The starting design is a nanobody (VHH) of 118 residues that rests its three CDR loops against helices and adjoining loops of the target, N-acetylmuramic acid 6-phosphate etherase from Escherichia coli.

Target sequence: MWSPTNEKLHVRQVNIVKNATGCNAEQAEAALIACERNCKTAIVMVLKNLDAAEAKKRLDQHGGFIRQVLDKE

Starting design: QVKLEESGGGLVQAGGSLRLSCAASGSTALINSMGWFRQAPGKEREFVADIGFVGERTYYADSVKGRFTIYRDNYKNTVYLQMNSLKPEDTAVYYCNAKVVGSSEDYWGQGTQVTVSS

This is the structural model for those sequences.
Amino acid sequence: MWSPTNEKLHVRQVNIVKNATGCNAEQAEAALIACERNCKTAIVMVLKNLDAAEAKKRLDQHGGFIRQVLDKE
Amino acid sequence: QVKLEESGGGLVQAGGSLRLSCAASGSTALINSMGWFRQAPGKEREFVADIGFVGERTYYADSVKGRFTIYRDNYKNTVYLQMNSLKPEDTAVYYCNAKVVGSSEDYWGQGTQVTVSS
Repeated sequence: MWSPTNEKLHVRQVNIVKNATGCNAEQAEAALIACERNCKTAIVMVLKNLDAAEAKKRLDQHGGFIRQVLDKE
Repeated sequence: QVKLEESGGGLVQAGGSLRLSCAASGSTALINSMGWFRQAPGKEREFVADIGFVGERTYYADSVKGRFTIYRDNYKNTVYLQMNSLKPEDTAVYYCNAKVVGSSEDYWGQGTQVTVSS
């Protein structure tokens, strides 16, 4: 359900993913939808070309730290 | 959804060159990578090359490194595979592949035959 508060949050999330990855807005939104809007997971999905489940699994294996997933994978 | 169409296959003598093309249409803004796989008769489909659309990183199977080059046309949703120094072992159906952000399943083309004669 749309609301002004949800729209503002969703725009912020899209911008976070775009700024961290360099992807376009459509890619950022697709990643966020697939991973229940977890920005860390979305960033890993885009940069490592992984689906949401695999991206989450890799983050969990590295304590939720994106940098460790990017450096080791 | 994404539709992929390959072209550029054919018959070539060993040592020759071919360039494959894969044109994407549909929801192409979501594509995160495109690449090529190949399948020879009686063998499993194998990875050949891939190019990422974010950061434009490229990856190659060991068997084609130094001979094949994957690249992308920024104005067309088209990816190319330049195949040089072709060997009979490169004979296969070559399939275009795309990965879309947010999807766990890949998109595939119909394939294009490459035949390298000695």

All structures here are models, and every effect on binding is predicted from them rather than measured. Numbering is sequential along each chain and follows no antibody scheme.

In the binder's CDR1, Ala29 and Ile31 make backbone hydrogen bonds to target Asn24 and Gln27, and Leu30 lies against target Glu26. Binder Asn32, Ser33 and Lys99 gather around target Asn49. From CDR2, Val54 touches target Cys23 and Val46. In CDR3, Val101 covers target Gln27, Ala30 and Ala31, and Ser104 meets target Asp51. Each mutant is made from, and compared with, the best design so far, called the incumbent.

Relative to the starting design, G102K greatly weakens the predicted association with the target. Binder Gly102, in CDR3, only grazes target Ala30, Ala34 and Met45, and the lysine mutant finds no reliable pose. A long, charged side chain probably suits this nonpolar patch poorly.

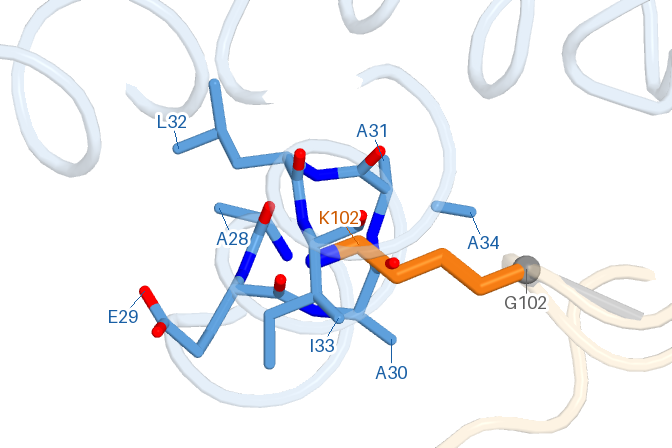
G102K laid onto the earlier pose near target Ala30 and Ala34, with the old residue gray, the new one orange and target residues blue. Each close-up shows one of several predicted models, with close polar atoms joined by dashes; some don't hold up in repeat predictions, and the text doesn't count them.

With V54L, the binder is expected to underperform the incumbent by a wide margin. Binder Val54 sits against target Cys23 and Val46, whereas the mutant cannot be placed with confidence. Leucine is also hydrophobic, which suggests that size or branching matters here.

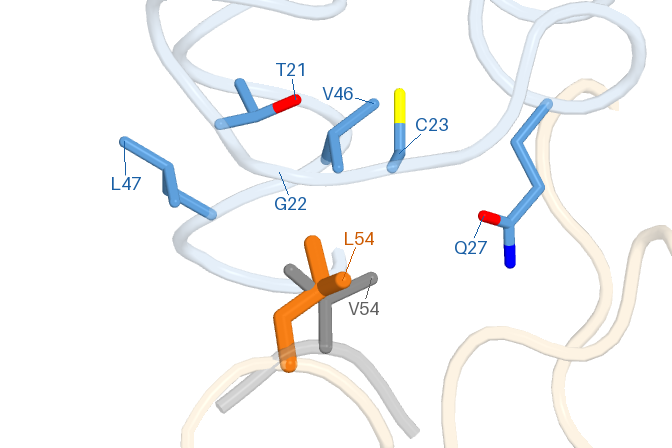
V54L among target Thr21, Cys23, Val46 and Leu47.

For the mutant V54M, the computed verdict is strongly destabilizing for binding. No dependable pose shows methionine taking over the valine's contacts with target Cys23 and Val46. Flexibility apparently does not make up for the extra length.

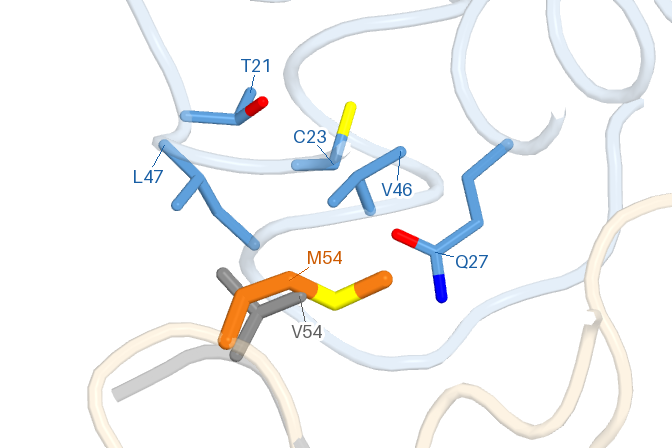
V54M beside target Cys23, Gln27 and Val46.

Upon N32S, the complex is predicted to form far less readily. Binder Asn32 hydrogen-bonds to both target Asn49 and the backbone of target Val46. The mutant's placement is uncertain, but serine plausibly lacks the reach and the amide group to bridge the two.

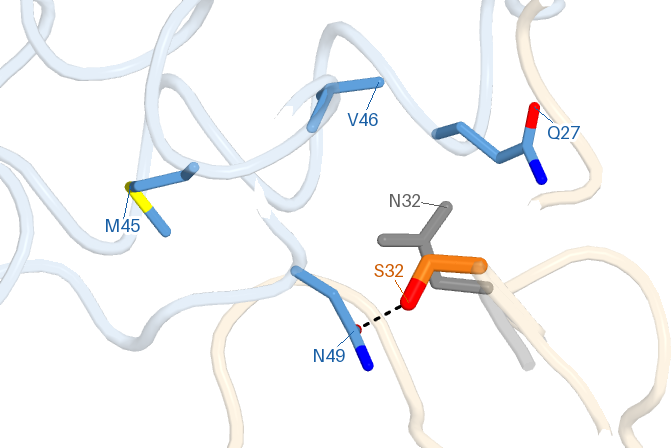
N32S near target Met45, Val46 and Asn49.

Relative to the incumbent, G55R strengthens the modelled association. Binder Gly55, in CDR2, has no steady contact, while arginine hydrogen-bonds to the backbone of target Ala20 and lies along target Leu47. The gain likely comes from pairing an aliphatic stem, suited to leucine, with a tip that can donate to a backbone carbonyl. G55R is carried forward.

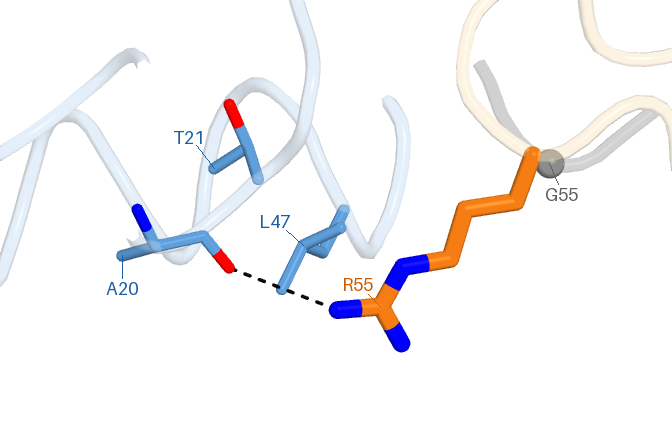
G55R with target Ala20, Thr21 and Leu47.

As long as K99N is included, the binder is predicted to fall far short of the new incumbent. Binder Lys99, in CDR3, leans on target Asn49, and the mutant has no convincing pose. Asparagine may be too short to supply that packing.

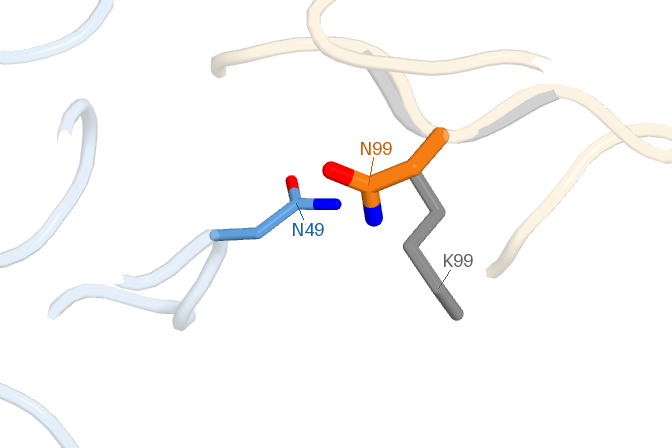
K99N laid onto the earlier pose beside target Asn49.

The substitution N32R is computed to be severely destabilizing for binding. Where binder Asn32 links target Val46 and Asn49, arginine leaves the binding mode unresolved. With both a smaller and a larger polar residue faring badly, the site seems to depend on asparagine's particular geometry.

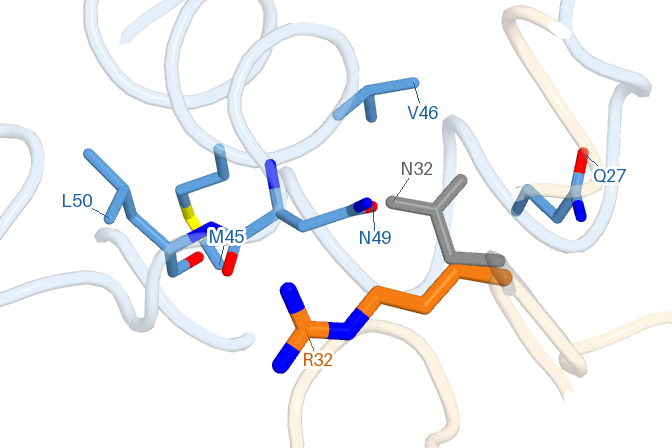
N32R near target Met45, Val46, Asn49 and Leu50.

Upon A29M, the modelled complex forms much less readily. Binder Ala29 bonds to target Asn24 through its backbone, as methionine could in principle, yet the mutant yields no trustworthy pose. The contacts do not explain this loss.

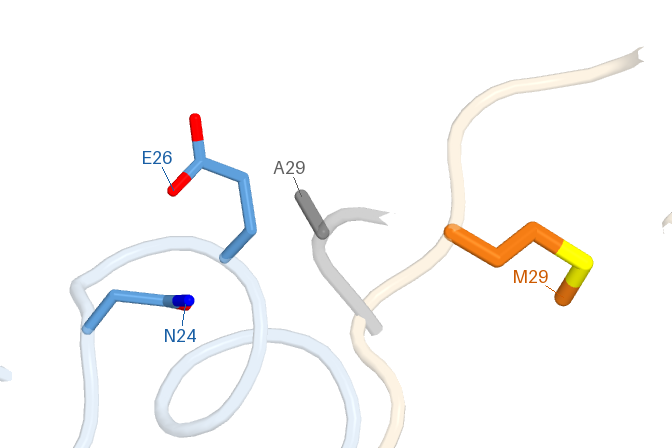
A29M laid onto the earlier pose near target Asn24 and Glu26.

Compared with the incumbent, S33E weakens the predicted association. Like binder Ser33, the glutamate hydrogen-bonds to target Asn49, and it also presses against that residue, but binder Lys99 loses its own contact there. The larger, acidic side chain may be displacing a useful neighbour.

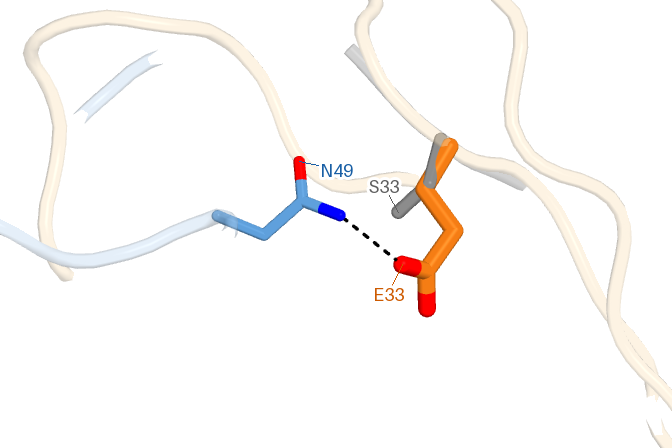
S33E beside target Asn49.

With G102D included, the binder is expected to trail the incumbent badly. Glycine's light touch on target Ala30, Ala34 and Met45 gives way to an uncertain pose. Both charges now fare poorly, suggesting that this CDR3 position has little room or needs glycine's backbone freedom.

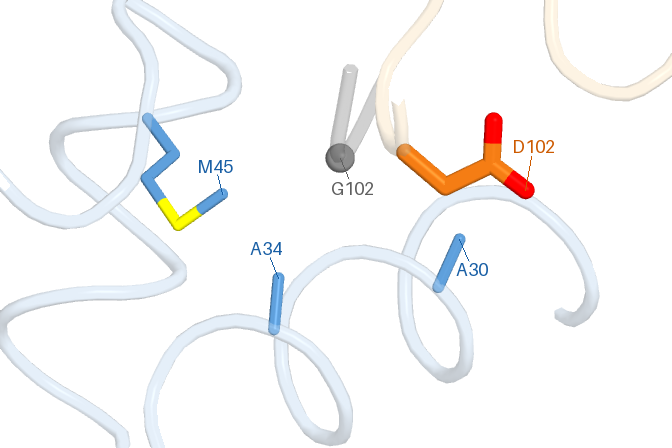
G102D laid onto the earlier pose near target Ala30, Ala34 and Met45.

For R55L, the predicted verdict is strongly destabilizing for binding. Leucine keeps the contact with target Leu47 but loses the hydrogen bond to target Ala20. The pose shifts, and binder Val54 parts from target Cys23. This points to arginine's polar tip as an important part of its contribution.

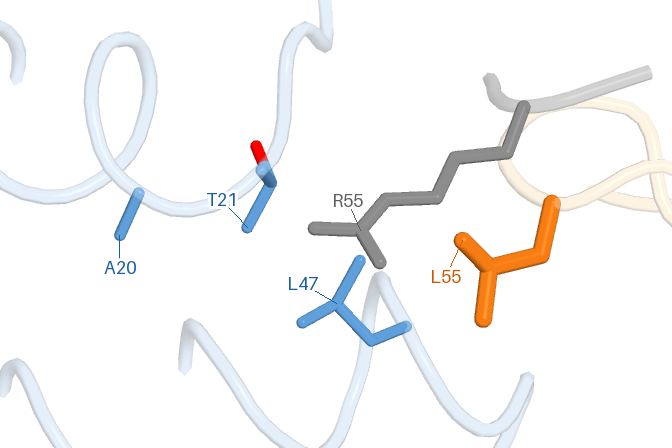
R55L with target Ala20, Thr21 and Leu47.

Upon V54Y, the complex is computed to form far less readily. In the incumbent, binder Val54 nestles among target Thr21, Gly22, Cys23 and Val46. The mutant settles into no clear pose, and an aromatic ring is probably too bulky for that niche.

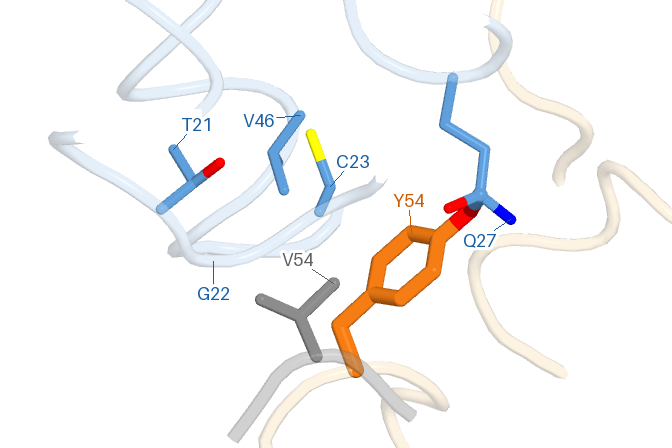
V54Y among target Thr21, Gly22, Cys23 and Val46.

Relative to the incumbent, L30H sharply weakens the modelled association. Both leucine and histidine at this CDR1 position rest against target Glu26, so the contacts leave the drop unexplained.

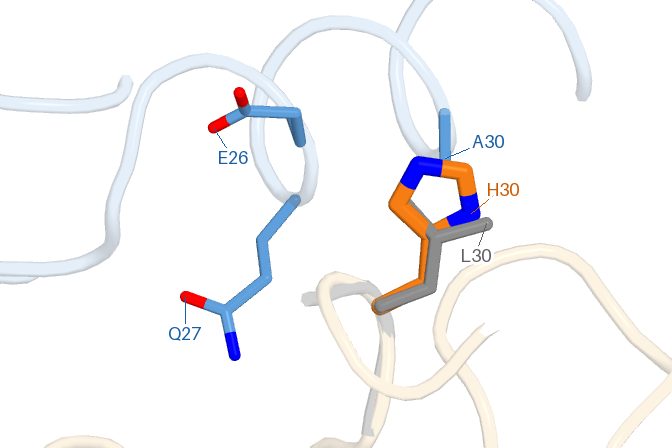
L30H near target Glu26, Gln27 and Ala30.

As long as it carries V54Q, the binder is predicted to underperform the incumbent greatly. Glutamine still touches target Cys23 and Val46 but no longer Thr21 or Gly22, and a new contact between binder Leu30 and target Gln27 does not compensate. Every replacement tried here is longer than valine, so its compact, beta-branched shape appears to be what fits.

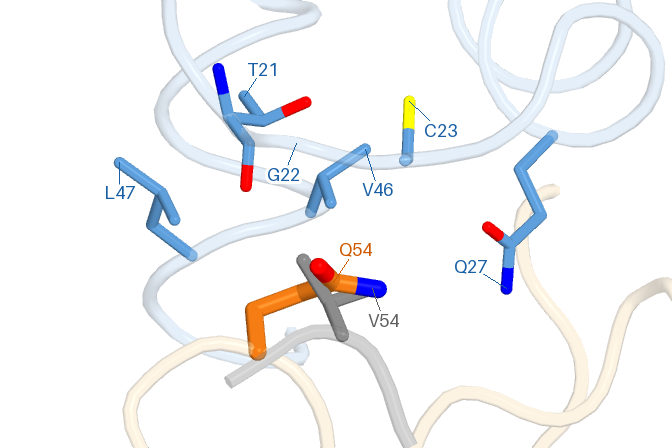
V54Q among target Thr21, Gly22, Cys23 and Val46.

For the mutant V101M, the computed verdict is stabilizing for binding. At this CDR3 position, methionine keeps valine's contacts with target Gln27 and Ala30, gives up Ala31, and reaches target Met45 and Val46. CDR1 adjusts too: binder Leu30 gains target Gln27 and Ala30, binder Asn32 moves its hydrogen bond from the backbone of target Val46 to that of Met45, and binder Ala29 and Ile31 lose their backbone hydrogen bonds. The added nonpolar packing seems to outweigh those losses. V101M joins G55R in the incumbent.

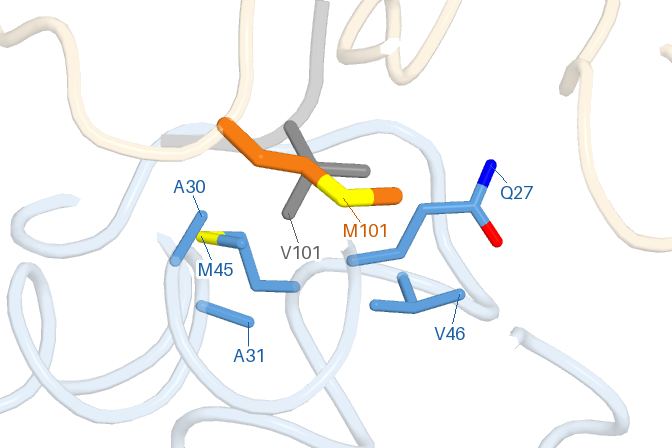
V101M with target Gln27, Ala30, Ala31, Met45 and Val46.

Upon G52R, the complex is predicted to form less readily. Binder Gly52, in CDR2, just brushes target Asn49. Arginine packs against that residue, but binder Ser33 loses its contact and binder Asp50 its hydrogen bond there, while binder Ala29, Ile31 and Asn32 revert to their earlier backbone bonds. The added bulk may crowd out the existing partners of target Asn49.

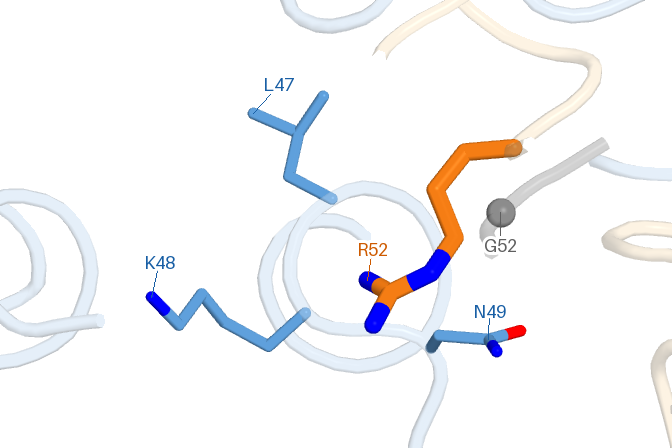
G52R near target Leu47, Lys48 and Asn49.

Relative to the incumbent, S33D greatly weakens the computed association. Binder Ser33 lies against target Asn49, and the aspartate mutant cannot be positioned reliably. Together with S33E, this suggests that negative charge, extra size or both are unwelcome here.

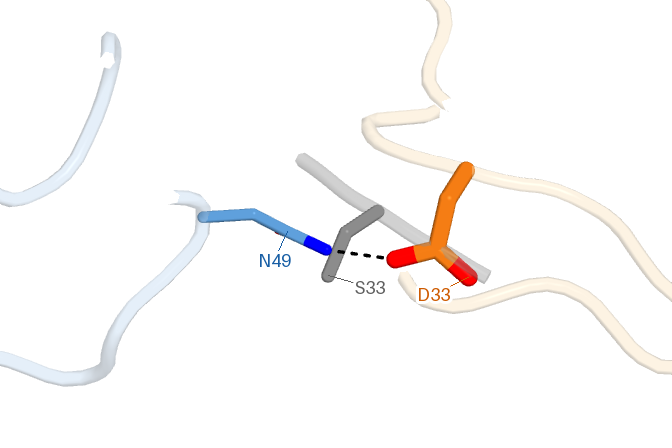
S33D beside target Asn49.

The best design overall is G55R+V101M. It is predicted to bind far better than the start, although its modelled interface is only moderately confident.

Final design: QVKLEESGGGLVQAGGSLRLSCAASGSTALINSMGWFRQAPGKEREFVADIGFVRERTYYADSVKGRFTIYRDNYKNTVYLQMNSLKPEDTAVYYCNAKVMGSSEDYWGQGTQVTVSS

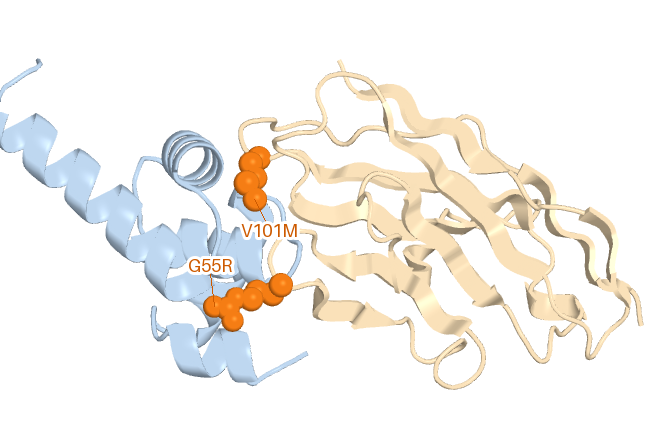
The whole final complex, with the target pale blue, the binder pale orange and the side chains of binder Arg55 and Met101 as orange spheres.

The predictions favor a binder that reaches the target's hydrophobic Met45, Val46 and Leu47 with long, flexible side chains at two positions. Methionine at binder position 101 spans from target Gln27 and Ala30 to Met45 and Val46. Arginine at binder position 55 covers target Leu47 and hydrogen-bonds to the target backbone, at Thr21 in the final model. Alongside these, the favored binder keeps a compact valine at 54, leucine at 30, asparagine at 32 for its bond to the target backbone, and lysine at 99, which ends up against target Leu50.

The other focus is target Asn49, surrounded in the final model by binder Ser33, Asp50, Arg57 and Tyr59, the last three untested by substitution. Here the predictions favor keeping binder Ser33 and Gly52 small. On the binder, they argue against acidic residues at 33, arginine at 52, longer side chains at 54, a purely hydrophobic leucine at 55, methionine at 29, and either charge in place of Gly102.